A tryptophan on one strand of a cystatin domain from the snake Pseudonaja textilis sits between two heavy-chain loops of the starting binder, an antibody Fv. Around it, the site takes in neighbouring strands, loops and one face of a helix. The structures here are predictions, and every effect on binding is a computed judgement of the modelled interface, not a measurement.

Target sequence: GGLSPRSVTDPDVQKAAEFAVQEYNSLSTNAYYYKQLRIVEAQSQVVAGAKYYLTMELMKTKCAKATGKPKVYKEIQNCELPPKAQQEKLTCHFQVWSRPW

Starting binder: VH: QVQLVQSGAEVKKPGSSVKVSCKASGGTLSNSEVSWVRQAPGQGLEWMGGIVTISGVANYAQKFQGRVTITADESTSTAYMELSSLRSEDTAVYYCARDAGGRWSITNALAVWGQGTLVTVSS VL: AIRMTQSPSSVSASVGDRVTITCRASQGDFFNVAWYQQKPGRAPKLLISTISRLQSGVPSRFSGGGSGRGFTLTISSLQLEDFATYYCQQDYGITLTFGQGTKVEIK

Folding the sequences together gives this model.
Amino acid sequence: GGLSPRSVTDPDVQKAAEFAVQEYNSLSTNAYYYKQLRIVEAQSQVVAGAKYYLTMELMKTKCAKATGKPKVYKEIQNCELPPKAQQEKLTCHFQVWSRPW
Amino acid sequence: QVQLVQSGAEVKKPGSSVKVSCKASGGTLSNSEVSWVRQAPGQGLEWMGGIVTISGVANYAQKFQGRVTITADESTSTAYMELSSLRSEDTAVYYCARDAGGRWSITNALAVWGQGTLVTVSS
Amino acid sequence: AIRMTQSPSSVSASVGDRVTITCRASQGDFFNVAWYQQKPGRAPKLLISTISRLQSGVPSRFSGGGSGRGFTLTISSLQLEDFATYYCQQDYGITLTFGQGTKVEIK
Repeated sequence: GGLSPRSVTDPDVQKAAEFAVQEYNSLSTNAYYYKQLRIVEAQSQVVAGAKYYLTMELMKTKCAKATGKPKVYKEIQNCELPPKAQQEKLTCHFQVWSRPW
Repeated sequence: QVQLVQSGAEVKKPGSSVKVSCKASGGTLSNSEVSWVRQAPGQGLEWMGGIVTISGVANYAQKFQGRVTITADESTSTAYMELSSLRSEDTAVYYCARDAGGRWSITNALAVWGQGTLVTVSS
Repeated sequence: AIRMTQSPSSVSASVGDRVTITCRASQGDFFNVAWYQQKPGRAPKLLISTISRLQSGVPSRFSGGGSGRGFTLTISSLQLEDFATYYCQQDYGITLTFGQGTKVEIK
């Protein structure tokens, strides 16, 4: 089957986005945390569970990764942004598969 | 743990079809997506398509749309790839591969690979 | 269609050398990247599943990194068994795309 558009405010879409942000920060080797600014587009595919295809804008924050234990999504979202002149957005394309058990 | 065992090498004539099987042993395919990737002699890797085995939902690379059919038989833990209207440039090693599995994933990295099936297309 | 470009296409190196391979998408802004090793006559082997996540059993001299469109695979001290061809791979929508490969040869 094809991809179906999804509302970016859908709770399941938001949960998938949260997972993507946490995984991206865990695996990216950038020295700073990037937080979610917005979900630009969401699509899904009904499979075993759901596969979400998310286009998200992330922003580099003032929170450095080297300063201790890993931050979780809520903590990442609380990080302050740098001044506008230093802000840089990433447009990220995530595929998130939530499988049933 | 899980291994993917593919069917044996085939020699085919132009215009014919080939169907390659990929069977899981030491596990199942039920919670995975199986991809088919080919490699022509001396060339790189080329993704052809994949299937979520339990649901039967298949996706294909645009280049192969209309010529490739990917299926799965959940009862035998076997995936299949059939390529029709074969040409000499379809001579390649055909691999099946699956993702790592897991409840949540952010990527379709191919963690487990079959041994490959050489398909030679010649007159 | 998205193409992944690896640099360099080949490298001649000695045991003990540090080797860095880069992977960039031809279009699109930002992706996750996986890395594979392939020896002649063998199936590819997954080394790194997502940017920096090293697969079980892969020696720690292999590391991955990057963000945005630029991603790297680094071998910190090349060993004899590391002479092989390396491929990057990324997901874009429903498709997987591989880089053209980088051949690491003994000098």

Residues are numbered sequentially along each chain, not by an antibody scheme. Each variant is made from the current lead, initially the starting binder, and compared with it.

## Variant 1

Would heavy-chain Gly101Val with light-chain Asp91Glu/Gly93Asn bind better or worse than the current lead?

Worse; predicted binding drops. In CDR-L3, the backbone of Gly93 hydrogen-bonds to target Gln95, whereas Asn93 makes no lasting contact. Light-chain Glu91 now rests against Gln95, and heavy-chain Val101 only grazes target Arg99, as the glycine does. The lost bond may matter, but the three substitutions cannot be separated.

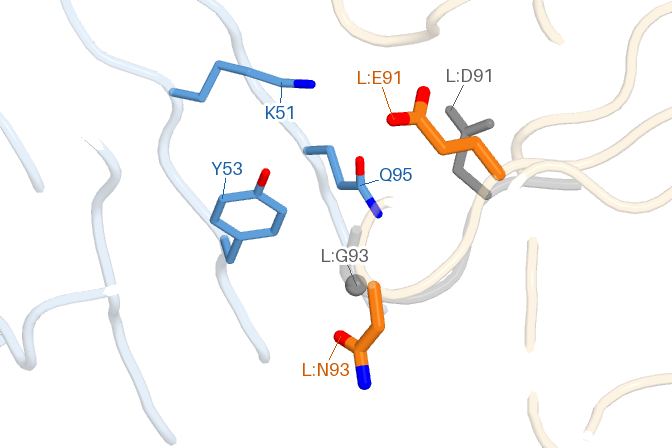
Light-chain Asp91Glu/Gly93Asn near target Lys51, Tyr53 and Gln95, with old side chains gray, new ones orange and target residues blue. Each close-up shows one of several predicted models, with close polar atoms joined by dashes; the text goes by what most predictions agree on, which may be fewer bonds.

## Variant 2

What do heavy-chain Asn59Thr/Ser105Phe and light-chain Thr50Ala do to binding?

Binding is predicted to weaken. The shorter Thr59 in CDR-H2 loses the asparagine's hydrogen bond to target Gln45. In CDR-H3, Phe105 keeps the backbone bond to target Trp97 and leans on Arg99, while light-chain Ala50 still meets target Leu27. Packing elsewhere against target Val47, Trp101 and Leu27 is lost, so the cost may be spread across the site.

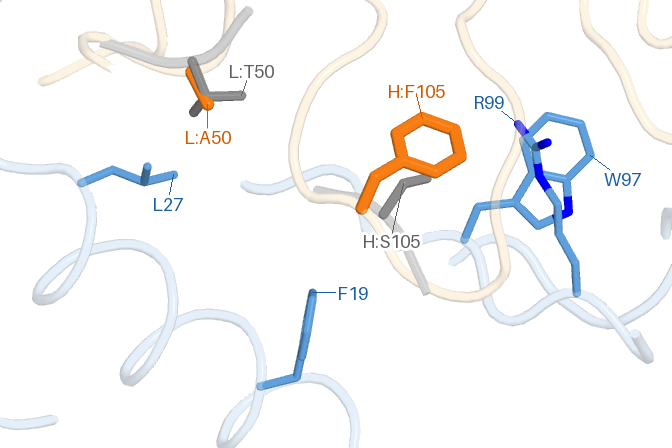
Heavy-chain Ser105Phe and light-chain Thr50Ala with target Phe19, Leu27, Trp97 and Arg99.

## Variant 3

True or false: light-chain Phe30Ile would cost the binder some binding.

False; modelled binding is retained. This CDR-L1 phenylalanine only brushes target Thr91 and His93, and isoleucine makes no consistent contact, so there is apparently little to lose. The lead keeps Phe30.

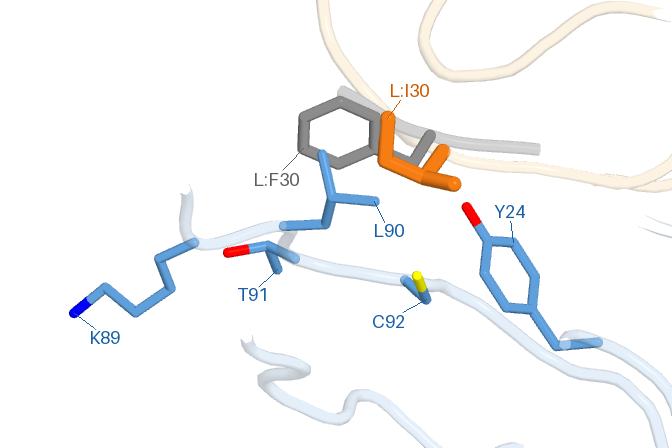
Light-chain Phe30Ile near target Tyr24 and Lys89 through Cys92.

## Variant 4

Does heavy-chain Ser32His tend to improve or spoil binding?

It tends to improve predicted binding, and this variant becomes the current lead. Serine and histidine alike make only glancing contact with target Trp97 and Arg99 from CDR-H1, so direct contacts do not explain the gain.

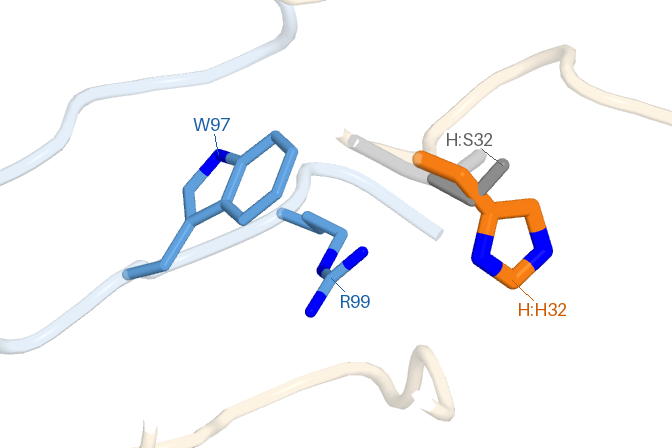
Heavy-chain Ser32His beside target Trp97 and Arg99.

## Variant 5

Is heavy-chain Asp99Glu/Thr107Val expected to improve, impair or maintain binding?

It likely maintains it, in the model. The longer Glu99 in CDR-H3 preserves the salt bridge to target Arg99 and also reaches Trp97, while position 107 stays marginal to target Gln95. Some packing appears elsewhere, but heavy-chain Ser105 loses its bonds to Trp97 and, as the lead now has, to Arg99. Gains and losses may cancel, and neither substitution is kept.

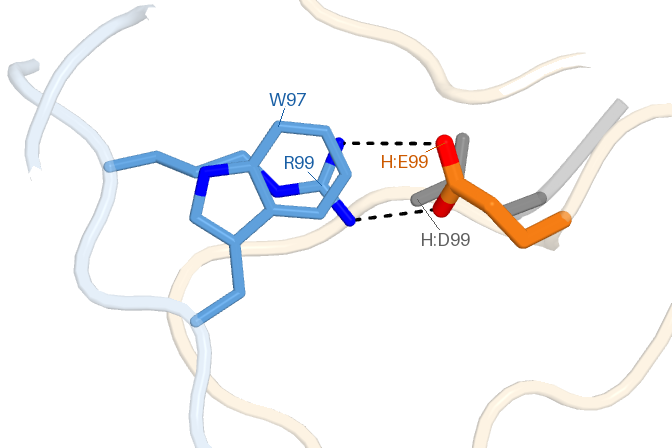
Heavy-chain Asp99Glu with target Trp97 and Arg99.

## Variant 6

Does light-chain Gly93Leu bind better or worse than the current lead?

Neither; predicted binding is about the same, and Gly93 stays. Leucine keeps the backbone bond to target Gln95 and adds contact with target Leu3 and Tyr53. The position can therefore hold a side chain, though the extra packing brings no evident benefit.

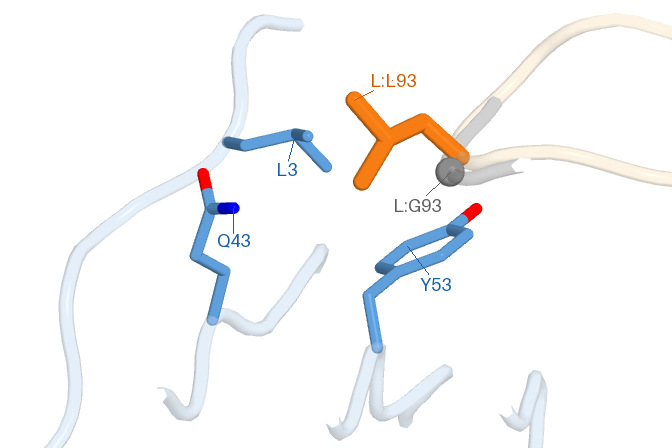
Light-chain Gly93Leu near target Leu3, Gln43 and Tyr53.

## Variant 7

What follows from heavy-chain Ser105Val with light-chain Arg53His/Ile94Asp?

Computed binding becomes much weaker. In CDR-L2, Arg53 forms a salt bridge with target Glu23 and lies against Leu27; the shorter, largely neutral histidine loses the bridge and scarcely reaches the leucine. Heavy-chain Val105 keeps the backbone bond to target Trp97 but has no hydroxyl for Arg99. Light-chain Asp94 stays on target Tyr53 and loses Leu3. Any of these losses could contribute.

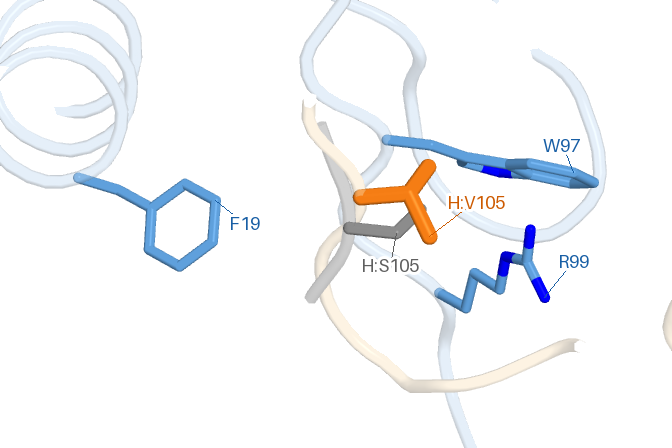
Heavy-chain Ser105Val with target Phe19, Trp97 and Arg99.

## Variant 8

True or false: heavy-chain Arg103Gly/Ser105Gly with light-chain Ser52Val would sacrifice binding.

True; the predicted loss is large, and the complex cannot be modelled with confidence. In the lead, heavy-chain Arg103 and Ser105 pair backbone to backbone with target Arg99 and Trp97, and light-chain Ser52 hydrogen-bonds to the backbone of target Leu27. Two glycines may leave CDR-H3 too flexible to hold that pairing, and valine lacks serine's hydroxyl, but both explanations are inferences.

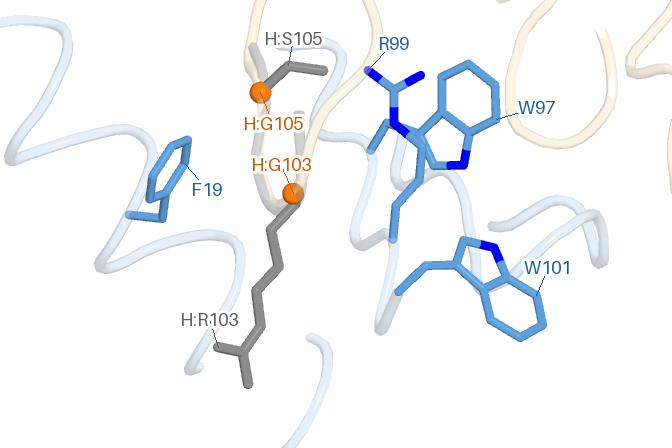
Heavy-chain Arg103Gly/Ser105Gly with target Phe19, Trp97, Arg99 and Trp101.

## Variant 9

Does heavy-chain Ser55Asp with light-chain Ile51Val/Ile94Phe help or harm binding?

It is predicted to help, and all three substitutions pass into the current lead. Light-chain position 94 moves from target Leu3 and Tyr53 to Gln45, Val47, Lys51 and Trp97, a largely nonpolar surface that plausibly suits a broad ring. In CDR-H2, Asp55 stays on target Val47 and adds a hydrogen bond to the backbone of Ala48.

There are losses too: light-chain Val51 gives up most of the isoleucine's contact with target Leu27 and Ser28, and heavy-chain Asn59 no longer bonds to target Gln45. The credit belongs to the combination.

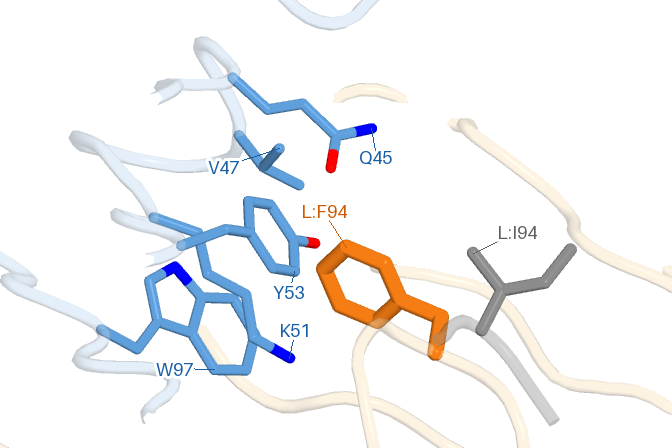
Light-chain Ile94Phe with target Gln45, Val47, Lys51, Tyr53 and Trp97, the old binder laid onto the new pose.

## Variant 10

Should heavy-chain Ile54Phe with light-chain Phe31Gly/Phe94Val improve, impair or maintain binding?

It likely impairs modelled binding severely. In the lead, light-chain Phe31 of CDR-L1 fits against target Tyr24, Leu27, Ser28 and Phe94, where helix meets sheet, and glycine leaves that patch nearly bare. Light-chain Val94 falls back to target Leu3 and Tyr53. Heavy-chain Phe54 still meets target Ala48, although neighbouring Asp55 loses its bond there. Removing two well-packed rings is a plausible cause.

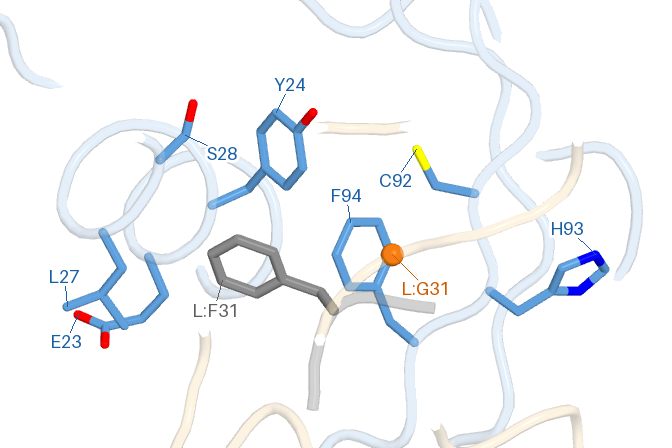
Light-chain Phe31Gly among target Glu23, Tyr24, Leu27, Ser28, Cys92, His93 and Phe94.

## Variant 11

Would light-chain Arg53Ile bind better or worse than the current lead?

Far worse; predicted binding falls sharply, and no reliable pose emerges. Arginine offers both a positive charge for target Glu23 and a long aliphatic stem for Leu27, whereas isoleucine offers only nonpolar bulk. This substitution is made alone, so the position clearly matters in the model. With the earlier histidine variant, it suggests a need for charge and reach.

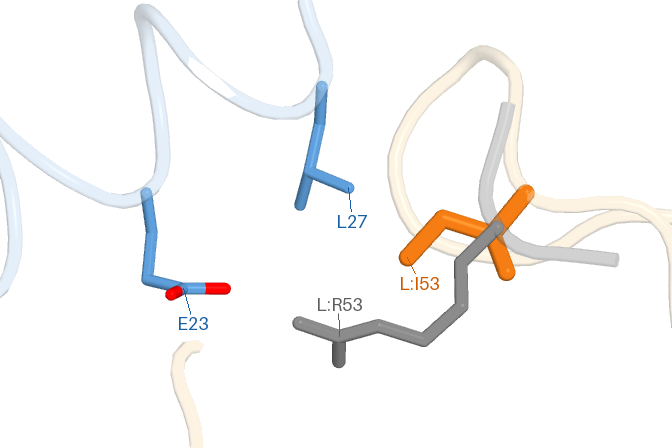
Light-chain Arg53Ile with target Glu23 and Leu27.

## Variant 12

What effect does heavy-chain Glu33Phe/Ile106Leu have on binding?

Predicted binding becomes stronger, making this the current lead. In CDR-H3, Leu106 keeps the isoleucine's contacts with target Ala20, Glu23 and Phe94 and adds Phe19 and Val96, apparently fitting the groove between helix and sheet more fully. In CDR-H1, Glu33 has by now lost its original salt bridge to target Lys51 and simply lies against Trp97. Phenylalanine makes that contact without placing a charge there. Either substitution, or both, may be responsible.

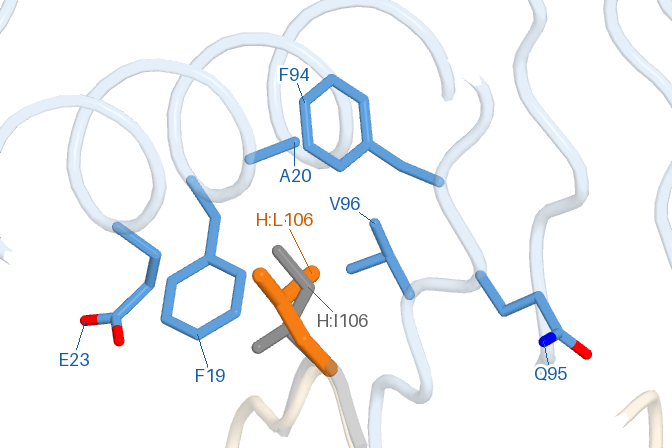
Heavy-chain Ile106Leu with target Phe19, Ala20, Glu23, Phe94, Gln95 and Val96.

## Variant 13

True or false: heavy-chain Asn31Glu/Ser105Leu with light-chain Phe94Leu would give up some binding.

True, and the computed loss is large. Heavy-chain Asn31 hydrogen-bonds to target Arg99 and Pro100, while Glu31 merely rests on Trp101. Heavy-chain Leu105 keeps its backbone pairing with target Trp97 but trades the hydrogen bond to Arg99 for packing. Light-chain Leu94 holds target Val47 and Trp97 and loses Lys51. New contacts elsewhere, including a salt bridge from light-chain Asp91 to Lys51, seem not to compensate.

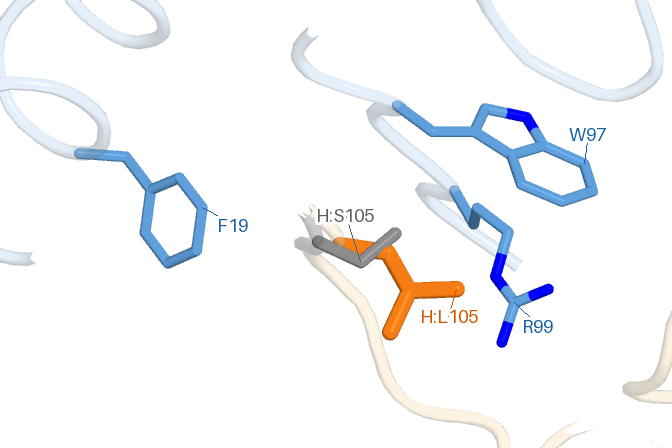
Heavy-chain Ser105Leu with target Phe19, Trp97 and Arg99.

## Variant 14

Does heavy-chain Ile54Thr with light-chain Thr50Tyr tend to strengthen or spoil binding?

It tends to spoil it, as modelled. The smaller, more polar Thr54 in CDR-H2 hardly reaches target Ala48, on which the isoleucine sits. Light-chain Tyr50 still meets target Leu27, but light-chain Phe31 loses that residue, and heavy-chain Leu106 loses target Ala20 and Phe94. The bulky tyrosine may disturb its neighbours, though this pair does not isolate its effect.

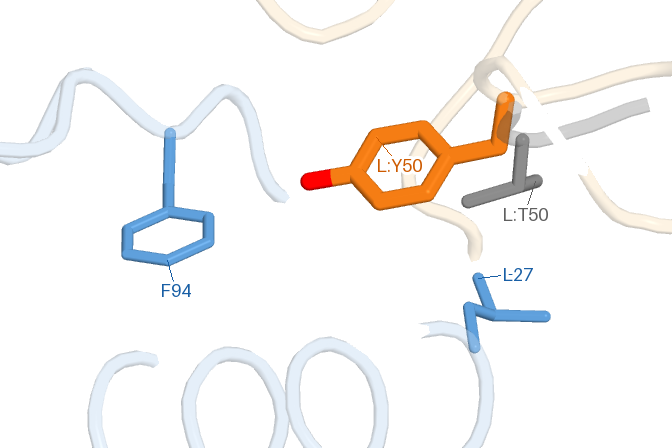
Light-chain Thr50Tyr with target Leu27 and Phe94.

## Variant 15

Are heavy-chain Phe33Tyr/Arg103His and light-chain Asn32Leu likely to raise, lower or maintain binding?

They are predicted to lower it greatly. Heavy-chain Tyr33 still lies on target Trp97. Heavy-chain His103 keeps the backbone bond to target Arg99, but its side chain shifts from Trp101 to Arg99 and Pro100. Light-chain Leu32 loses a faint contact with target Gln95, and heavy-chain Asp55 and Leu106 shed some packing. These modest changes do not fully explain so large a drop.

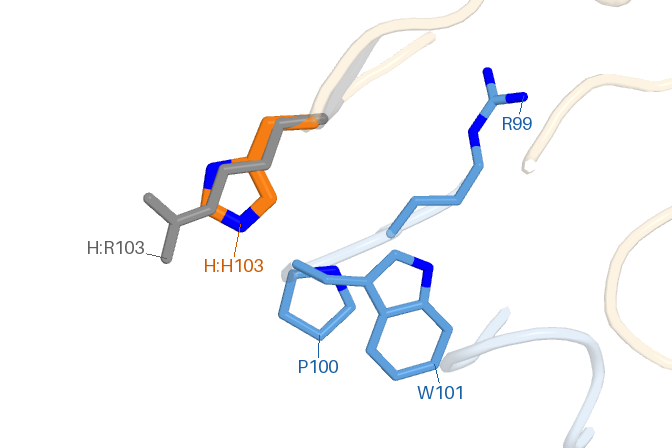
Heavy-chain Arg103His with target Arg99, Pro100 and Trp101.

## Variant 16

Does heavy-chain Asp55Glu bind better or worse than the current lead?

Neither; expected binding is about the same, and Asp55 stays. Both acids lie against target Val47 and Ala48 and hydrogen-bond to the Ala48 backbone, so this loop appears to tolerate the extra length.

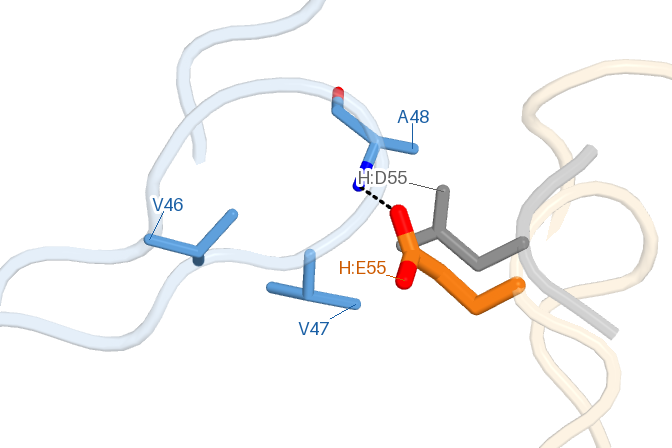
Heavy-chain Asp55Glu with target Val46, Val47 and Ala48.

## The resulting design

The best design overall is variant 12, which carries heavy-chain Ser32His/Glu33Phe/Ser55Asp/Ile106Leu and light-chain Ile51Val/Ile94Phe. Its interface is modelled with confidence, and it is predicted to bind far better than the starting binder.

Final binder: VH: QVQLVQSGAEVKKPGSSVKVSCKASGGTLSNHFVSWVRQAPGQGLEWMGGIVTIDGVANYAQKFQGRVTITADESTSTAYMELSSLRSEDTAVYYCARDAGGRWSLTNALAVWGQGTLVTVSS VL: AIRMTQSPSSVSASVGDRVTITCRASQGDFFNVAWYQQKPGRAPKLLISTVSRLQSGVPSRFSGGGSGRGFTLTISSLQLEDFATYYCQQDYGFTLTFGQGTKVEIK

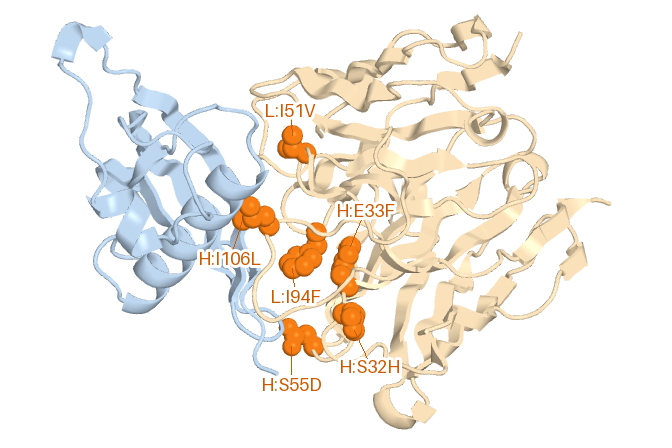
The final complex, with the target pale blue, the binder pale orange and side chains that differ from the start as orange spheres.

## What this target wants

The predictions favor a CDR-H3 that pairs its backbone with target Trp97 and Arg99 through heavy-chain Ser105 and Arg103. Around Arg99 they favor polar partners: heavy-chain Asn31, Ser105 and an acid at 99. Every variant replacing Ser105 fares worse, though always alongside other substitutions.

Nonpolar side chains cover much of the rest. Heavy-chain Trp104, never varied, and Leu106 lie between helix and sheet, and light-chain Phe31 sits near the helix end. Heavy-chain Phe33 and light-chain Phe94 meet target Trp97. At the target's Val47–Ala48 loop, the models favor heavy-chain Ile54 with either acid at 55.

The clearest single preferences are light-chain Arg53, spanning target Glu23 and Leu27, and heavy-chain His32, whose benefit is unexplained. Light-chain positions 30 and 93 tolerate isoleucine and leucine, respectively. The predictions argue against removing the Arg53 charge and, less directly, against shrinking light-chain Phe31 or Phe94, adding glycines at heavy-chain 103 and 105, or trading hydrogen bonds to target Arg99 for bulk.